# Walking a nanobody across a bacterial isomerase, one mutation at a time

The target is N-(5'-phosphoribosyl)anthranilate isomerase from Rhodobacterales, and the binder is a nanobody.

Target sequence: MTQLRPVTANDQWLNQIFAAKSVQTGGVVRRQVEDVDRKIGRAALELEVRRRGFHLVEAGGQYIVICTRAPLRVLV

Starting nanobody: QVQLVESGGGLAQAGGSLRLSCAASGRISSSDDMAWFRQPPGKEREFVAAGLWDDGFTYYADSVKGRFTISRDNAKNTVYLQMNSLKPEDTAVYYCAALRPGASILSRSENYWGQGTQVTVSS

Backbone model:
Amino acid sequence: MTQLRPVTANDQWLNQIFAAKSVQTGGVVRRQVEDVDRKIGRAALELEVRRRGFHLVEAGGQYIVICTRAPLRVLV
Amino acid sequence: QVQLVESGGGLAQAGGSLRLSCAASGRISSSDDMAWFRQPPGKEREFVAAGLWDDGFTYYADSVKGRFTISRDNAKNTVYLQMNSLKPEDTAVYYCAALRPGASILSRSENYWGQGTQVTVSS
Repeated sequence: MTQLRPVTANDQWLNQIFAAKSVQTGGVVRRQVEDVDRKIGRAALELEVRRRGFHLVEAGGQYIVICTRAPLRVLV
Repeated sequence: QVQLVESGGGLAQAGGSLRLSCAASGRISSSDDMAWFRQPPGKEREFVAAGLWDDGFTYYADSVKGRFTISRDNAKNTVYLQMNSLKPEDTAVYYCAALRPGASILSRSENYWGQGTQVTVSS
């Protein structure tokens, strides 16, 4: 019965992560672990990031998406 | 041009099992990943499981990990969700999706979605 194209809060929230100018320019998007886990879950974010070829790290209570397909090198 | 048809839903008792099927017809790209989502009563659609064709990886929501298994039959262009140790919290309409490259996994307009199949788990 929900055959219309609804824009849900979680749909909008996830789309905003990857619609940001940082994604278009190879930048960084940060989200609180608590917000991600509550709204969509870690696994959904992991799936989304992997499908885009980006990188996902967790630090300081945040998930950090590094929006480049270039290899990640951790220097420290 | 893509049609996804879910089947296998129904009523189950807590601790029981069900197997959902999702048959895909029409033009499906070999790079389209297949996934299961569900919408519990009064809640937004949530991710359940996905299989990535190119990587060979599977992903599961924490709430179903160890109980649900996604698999596929390449010859039949069909994806399955084996649901074991069912709980009342698993009650939902289950949707199959073909995830388009570059699309957000929750996108109603960019991805292909089935009509859904009801799963009801009683205690």

Every structure and every binding outcome below came from a structure prediction model's assessment of the interface, not from an experiment. Residues are numbered sequentially along each chain shown, so the nanobody numbers do not follow an antibody scheme.

## Step 1: p.Ser104Arg

Judged against the template, here the starting nanobody, p.Ser104Arg was predicted to confer plainly diminished binding to the target. Residue 104 sits in CDR3, where the binder's Ser104 hydrogen-bonded to the target's Asn15. The arginine only packed against Asn15, and the binder's Arg108 lost its packing on the target's Pro6. The longer side chain probably gave up a polar contact without finding an equal one. The template stayed as it was.

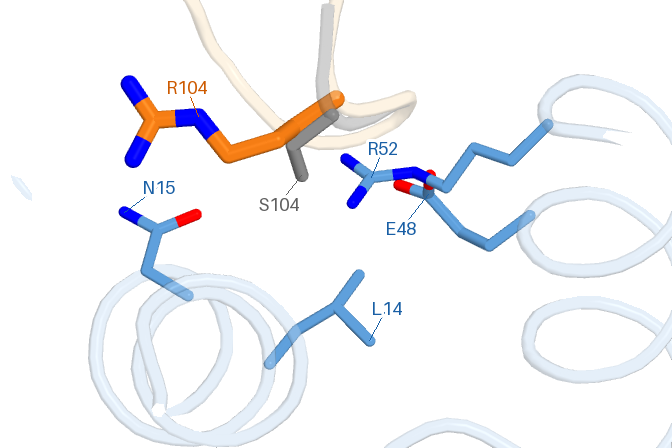
Close-up of p.Ser104Arg, with the old side chain in gray, the new one in orange, and target residues Leu14, Asn15, Glu48 and Arg52 in blue. The close-ups each come from a single predicted structure, whose polar contacts are dashed; the text follows the consensus of the predictions, so the two can differ.

## Step 2: p.Asp33Trp, p.Ala50Ile and p.Arg108Asn

Together, these three mutations were predicted to be strongly detrimental to binding the target, relative to the template. In the template, Asp33 in CDR1 formed a salt bridge with the target's Arg51, Ala50 in CDR2 packed on Leu47, and the Arg108 side chain in CDR3 hydrogen-bonded to the backbone of Leu4 while packing on Pro6. The model could not place the variant with confidence, so its new contacts cannot be read. Tryptophan carries no charge to pair with Arg51, which may have contributed, but the three effects cannot be separated. The template was kept.

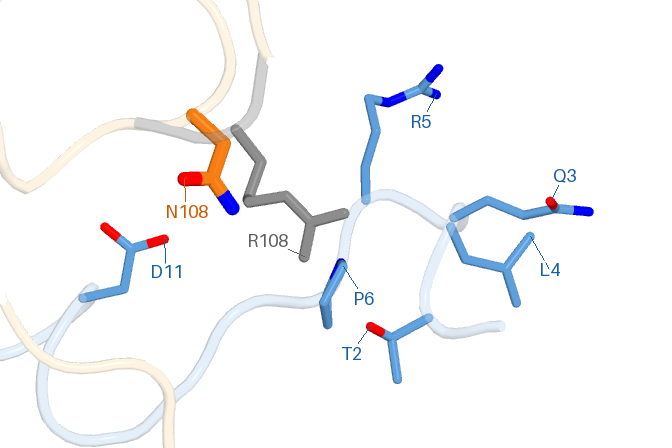
Close-up of p.Arg108Asn, with the variant laid onto the earlier design's pose and target residues Thr2, Gln3, Leu4, Arg5, Pro6 and Asp11 shown.

## Step 3: p.Arg100Asp, p.Ser104Gly and p.Ser107Asn

Flag on this CDR3 trio: a possible large affinity loss, by the model's estimate. Before the change, the backbone of the binder's Arg100 hydrogen-bonded to the target's Arg51, Ser104 hydrogen-bonded to Asn15, and Ser107 had no lasting contact. Again the complex was not placed reliably. Glycine has no side chain with which to replace the serine's hydrogen bond, a likely cost, though the share owed to each mutation is unknown. The template did not change.

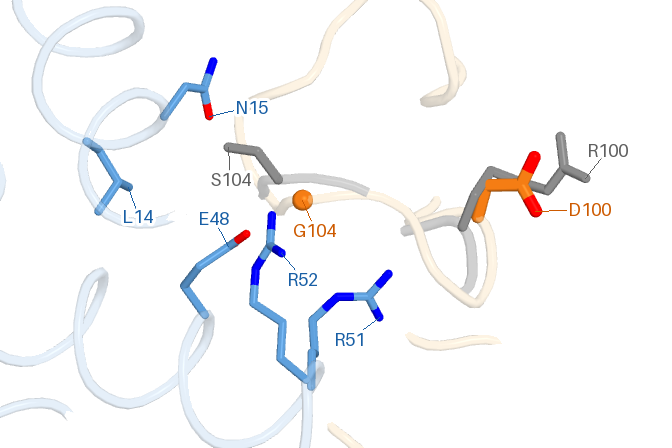
Close-up of p.Ser104Gly and p.Arg100Asp, with target residues Leu14, Asn15, Glu48, Arg51 and Arg52.

## Step 4: p.Phe57Ser, p.Ala103Gly and p.Ile105Leu

This triple variant was predicted to keep roughly the affinity of the template. In CDR2, Phe57 had packed on the target's Arg50, and Ser57 made no stable contact. In CDR3, residue 103 kept its backbone hydrogen bond to Arg51. Leu105 still packed on Ala44 and Leu47 and kept its backbone hydrogen bond to Glu48, losing only the packing there. Elsewhere, the binder's Arg45 and Asp54 gained salt bridges with the target's Asp11 and Arg50, while Leu52 lost packing on Arg51 and Tyr59 lost its hydrogen bond to Arg50. These gains and losses may have offset one another. With no clear advantage, the variant was not carried forward.

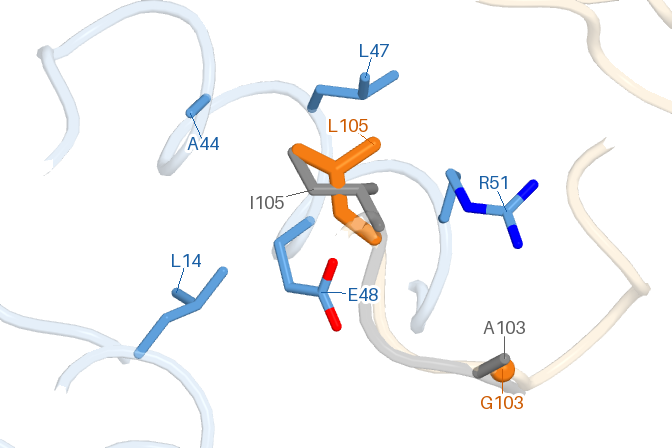
Close-up of p.Ile105Leu and p.Ala103Gly, with target residues Leu14, Ala44, Leu47, Glu48 and Arg51.

## Step 5: p.Tyr59His

Judged against the template, p.Tyr59His was predicted to confer plainly improved binding to the target. Tyr59, in CDR2, had packed on the target's Glu46, Leu47 and Arg50 and hydrogen-bonded to Arg50. His59 gave up Arg50, packed on Ala43, Glu46 and Leu47, and hydrogen-bonded to both Glu46 and the backbone of Ala43. The new polar contacts, made while the packing on Leu47 was kept, may have outweighed what was lost. The binder's Arg108 also lost its packing on Pro6. The template now carried His59.

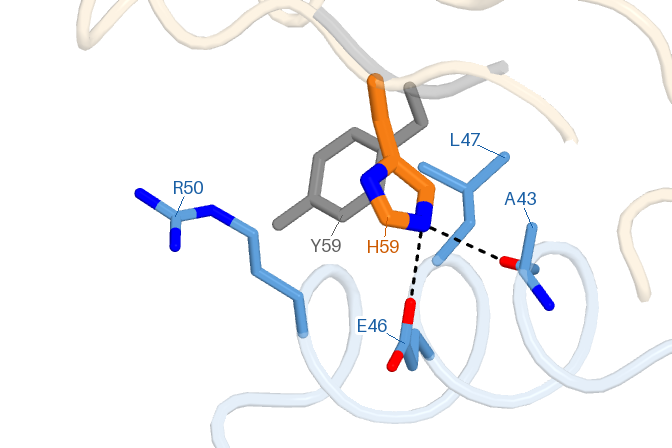
Close-up of p.Tyr59His, with target residues Ala43, Glu46, Leu47 and Arg50.

## Step 6: p.Ser104Arg, p.Leu106Phe and p.Arg108Leu

As a group, these CDR3 mutations were predicted to be plainly beneficial for binding the target, relative to the template. Ser104 had hydrogen-bonded to Asn15; Arg104 packed there and formed a salt bridge with Asp11. Residue 106 already packed on Asn10, Asp11 and Leu14, and phenylalanine extended that surface to Ile40 and Ala44. Arg108 had made only fleeting contacts, whereas Leu108 packed on Thr8. The binder's Glu44 lost its contacts with Thr8 and Asn10, while the backbone of Arg45 gained a hydrogen bond to Asn10.

The opposite charges of Arg104 and Asp11 offer a plausible reason. Arginine at 104 had scored poorly by itself in Step 1, so its value may depend on its surroundings. All three mutations entered the template.

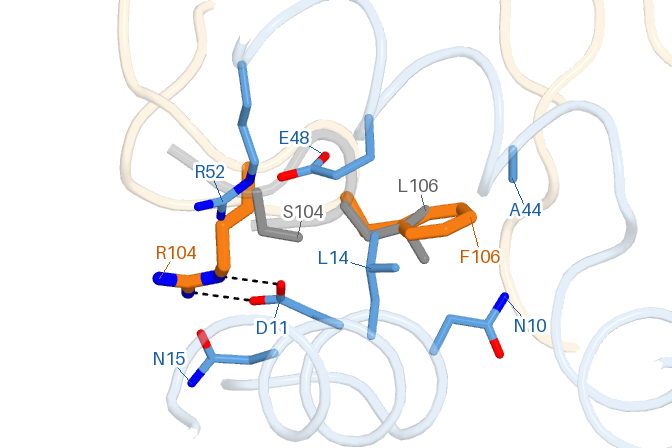
Close-up of p.Leu106Phe and p.Ser104Arg, with target residues Asn10, Asp11, Leu14, Asn15, Ala44, Glu48 and Arg52.

## Step 7: p.Phe106Leu

Flag on p.Phe106Leu: a possible no-op for affinity, according to the prediction. Leu106 kept its packing on the target's Asn10, Asp11 and Leu14 but lost Ile40 and Ala44. Meanwhile, the binder's Glu44 regained its hydrogen bonds to Thr8 and the backbone of Asn10, along with its packing on Thr8, and Arg45 lost its backbone hydrogen bond to Asn10. The smaller hydrophobic side chain still covered the core of this patch, which may be enough. This single change also suggests that Phe106 was not the main source of the previous gain. The template kept Phe106.

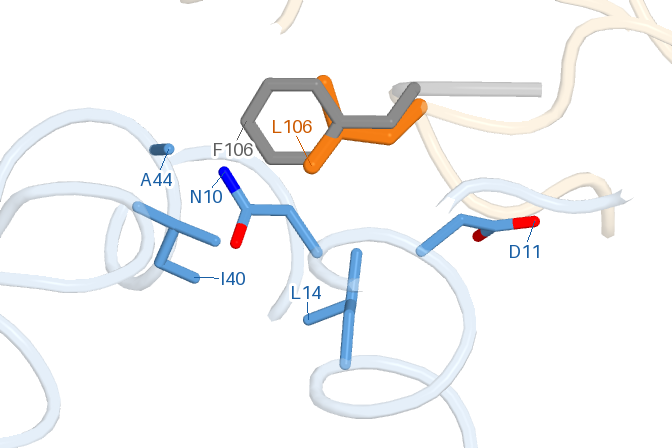
Close-up of p.Phe106Leu, with target residues Asn10, Asp11, Leu14, Ile40 and Ala44.

## Step 8: p.Phe57Tyr, p.Ser107Ile and p.Ser109Tyr

This triple variant was predicted to lose much of its affinity for the target. Tyr57 packed on the target's Arg50 just as Phe57 had. In CDR3, Ile107 gained packing on Asp11, while Tyr109 found no lasting partner. The wider interface suffered: the binder's Arg104 lost its salt bridge with Asp11, Phe106 lost Asn10, and Arg45 lost its backbone hydrogen bond to Asn10. Glu44 gained a hydrogen bond to Asn10 and Leu108 gained packing on Arg5. Placing greasy Ile107 against charged Asp11 may have been a poor match, but no single mutation can be blamed. The template was retained.

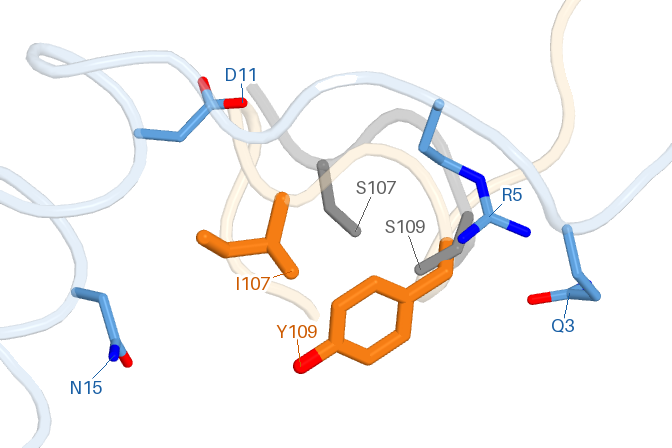
Close-up of p.Ser107Ile and p.Ser109Tyr, with target residues Gln3, Arg5, Asp11 and Asn15.

## Step 9: p.Phe57Arg, p.His59Tyr and p.Ser109Asp

Judged against the template, this combination was predicted to confer plainly improved binding to the target. Arg57 gave up the packing on the target's Arg50, and Asp109 made no lasting contact. Tyr59 exchanged histidine's hydrogen bonds and its packing on Ala43 for packing on Glu46, Leu47 and Arg50. The binder's Asp54 also gained a salt bridge with Arg50, an attraction of opposite charges that may have helped. Because the mutations came together, the result does not show that tyrosine is better than histidine at 59. All three were carried forward.

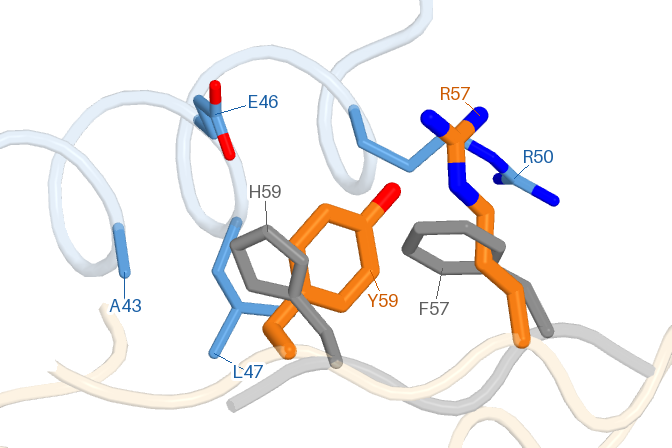
Close-up of p.His59Tyr and p.Phe57Arg, with target residues Ala43, Glu46, Leu47 and Arg50.

## Step 10: p.Arg104Tyr

Relative to the template, p.Arg104Tyr was predicted to be plainly detrimental to binding the target. Arg104 had paired with the target's Asp11 and packed on Asn15. Tyr104 packed on Asp11, Leu14 and Asn15, and its side chain hydrogen-bonded to the backbone of Asp11. Nearby, the binder's Ile105 lost packing on Glu48, and Phe106 lost Asn10 and Ala44. Tyrosine touched more residues, but it is neutral and probably could not replace the charge pairing. Arg104 stayed in the template.

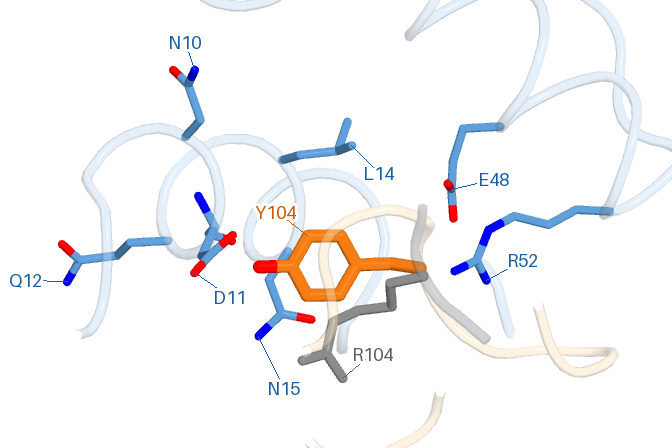
Close-up of p.Arg104Tyr, with target residues Asn10, Asp11, Gln12, Leu14, Asn15, Glu48 and Arg52.

## Step 11: p.Asp33Pro, p.Ile105Val and p.Leu108Phe

Flag on this trio: a possible large affinity loss, as modelled. Pro33 lost the salt bridge with the target's Arg51. Val105 kept Leu47 and Glu48, including the backbone hydrogen bond to Glu48, but no longer packed on Leu14 or Ala44. Phe108 moved from Thr8 to Arg5 and Pro6. Asp54 lost its salt bridge with Arg50, outweighing, it seems, new contacts from the binder's Leu52, Arg57 and Arg104. Loss of negative charge opposite Arg51 is a likely contributor, though not an isolated one. The template was unchanged.

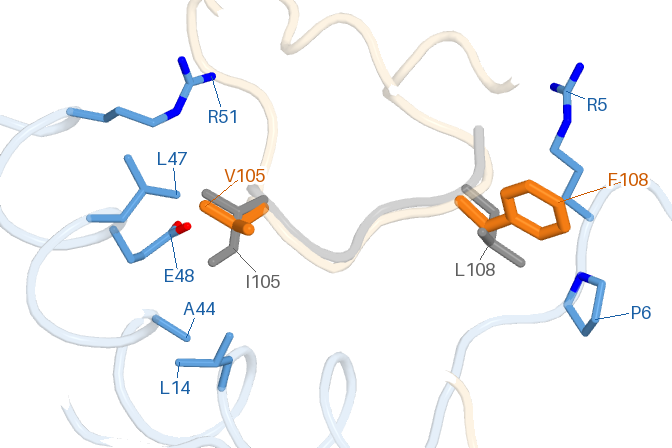
Close-up of p.Ile105Val and p.Leu108Phe, with target residues Arg5, Pro6, Leu14, Ala44, Leu47, Glu48 and Arg51.

## Step 12: p.Asp55Tyr, p.Arg104His and p.Ile105Arg

This variant was predicted to lose a large part of its affinity for the target. The template's Asp55, in CDR2, formed a salt bridge with the target's Arg50; Arg104 paired with Asp11; and Ile105 packed on Leu14, Ala44, Leu47 and Glu48. No trustworthy placement emerged for the variant. Putting a charged arginine where isoleucine had met a largely hydrophobic patch may have been costly, but the mutations cannot be judged separately. The template was kept.

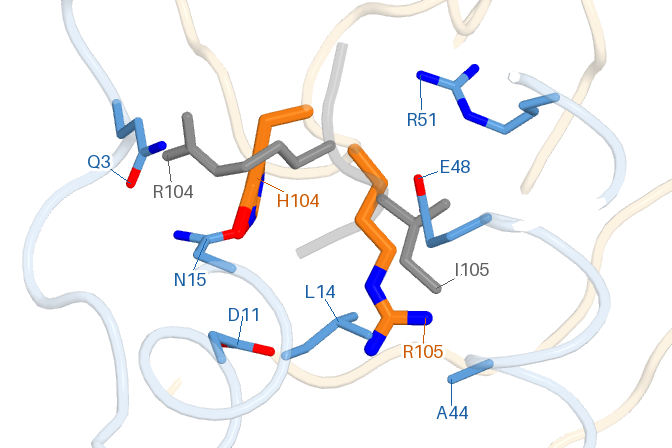
Close-up of p.Ile105Arg and p.Arg104His, with target residues Gln3, Asp11, Leu14, Asn15, Ala44, Glu48 and Arg51.

## Step 13: p.Asp54Gly, p.Arg104Ser and p.Leu108Arg

Judged against the template, this trio was predicted to confer plainly diminished binding to the target. Gly54 lost the salt bridge with Arg50, Ser104 lost the one with Asp11, and Arg108 replaced leucine's packing on Thr8 with marginal contacts. The binder's Leu52 and Leu99 gained contacts, while Ile105 lost packing on Glu48. Losing two charge pairs at once probably mattered, although their separate contributions are unknown. The template did not change.

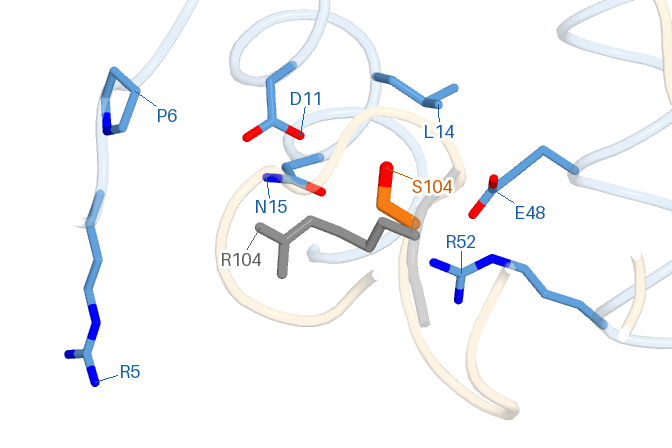
Close-up of p.Arg104Ser, with target residues Arg5, Pro6, Asp11, Leu14, Asn15, Glu48 and Arg52.

## Step 14: p.Leu52Val, p.Tyr59Asn and p.Leu99Ile

In combination, these mutations were predicted to be strongly detrimental to binding the target, relative to the template. Val52 kept only weak contact with the target's Leu47 and Arg50. Asn59 hydrogen-bonded to Glu46 but lost the packing on Glu46, Leu47 and Arg50. In CDR3, Ile99 still packed on Arg51, while the binder's Ile105 lost Glu48. Smaller side chains at 52 and 59 probably left the CDR2 contact surface thinner. The template was retained.

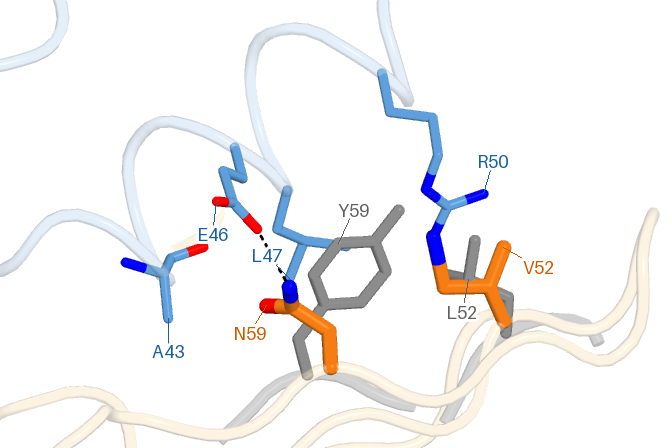
Close-up of p.Tyr59Asn and p.Leu52Val, with target residues Ala43, Glu46, Leu47 and Arg50.

## Step 15: p.Asp33Met

Flag on p.Asp33Met: a possible large affinity loss, by prediction. Here position 33 was tested alone. Met33 packed on the target's Leu47 but lost the salt bridge with Arg51. The binder's Ala50 lost Leu47, Asp54 lost its salt bridge with Arg50, and Leu99 lost Arg51; Tyr59 gained a hydrogen bond to Arg50. Hydrophobic contact probably could not repay the missing negative charge. Asp33 remained in the template.

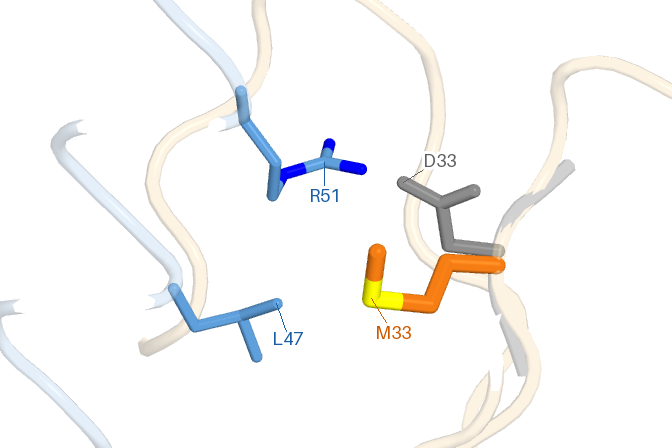
Close-up of p.Asp33Met, with target residues Leu47 and Arg51.

## Step 16: p.Asp55Asn, p.Arg100Lys and p.Ser107Gly

This triple variant was predicted to lose much of its affinity for the target. Asn55 kept only slight contact with the target's Arg50 in place of a salt bridge. Lys100 preserved the backbone hydrogen bond to Arg51, and Gly107 touched Asp11 as lightly as serine had. The contacts therefore point most readily to the charge lost at 55, though they do not prove it. The template stood.

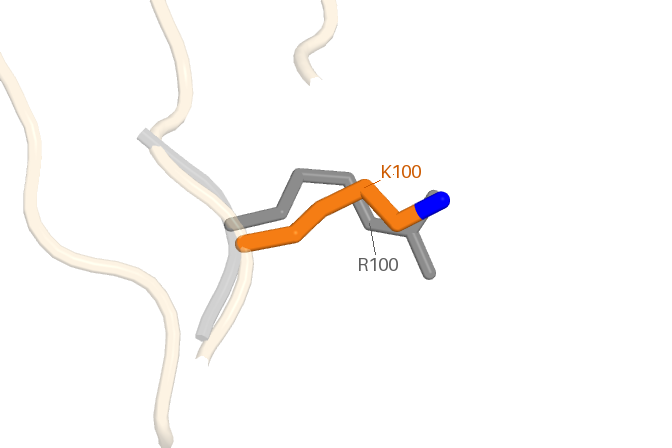
Close-up of p.Arg100Lys, with no target residue close enough to be drawn.

## The final design

The best design was the template set in Step 9, predicted to bind far better than the start. It differs by p.Phe57Arg, p.Ser104Arg, p.Leu106Phe, p.Arg108Leu and p.Ser109Asp; position 59 is tyrosine again.

Final nanobody: QVQLVESGGGLAQAGGSLRLSCAASGRISSSDDMAWFRQPPGKEREFVAAGLWDDGRTYYADSVKGRFTISRDNAKNTVYLQMNSLKPEDTAVYYCAALRPGARIFSLDENYWGQGTQVTVSS

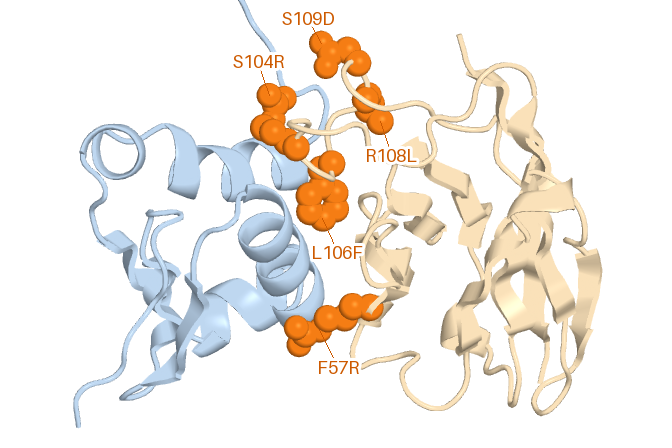
The whole final complex, with the target in pale blue, the binder in pale orange, and the side chains that differ from the start as orange spheres.

## What this target wants from a binder

The predictions favor acidic side chains facing the target's Arg50 and Arg51. Asp33 has the clearest support: methionine alone was predicted to be far worse, and tryptophan and proline fell in groups that fared as badly. Asp55 and Asp54 look useful too, but were only replaced alongside other residues.

Near the target's Asp11, the predictions favor arginine at 104, provided its neighbors suit it. It lost ground alone in the starting design, gained in a group, and then outperformed tyrosine in a direct swap.

Between these charged spots, the interface favors hydrophobic side chains. Isoleucine at 105 covers Leu14, Ala44 and Leu47; leucine was tolerated in a group, while valine and arginine appeared in groups that failed badly. Position 106 accepts leucine or phenylalanine about equally. Leucine at 108 suits Thr8 in the best design, with its own effect untested.

At 59, tyrosine and histidine both appeared in improved designs, whereas asparagine appeared in a much weaker group. Position 57 seems not to need its packing on Arg50, since serine and arginine were both accepted in groups.

The predictions advise against removing the acids opposite the two arginines, placing charge at 105, or trimming 52 and 59 together. Ser107 also deserves caution: all three groups that changed it did far worse, though none tested it alone.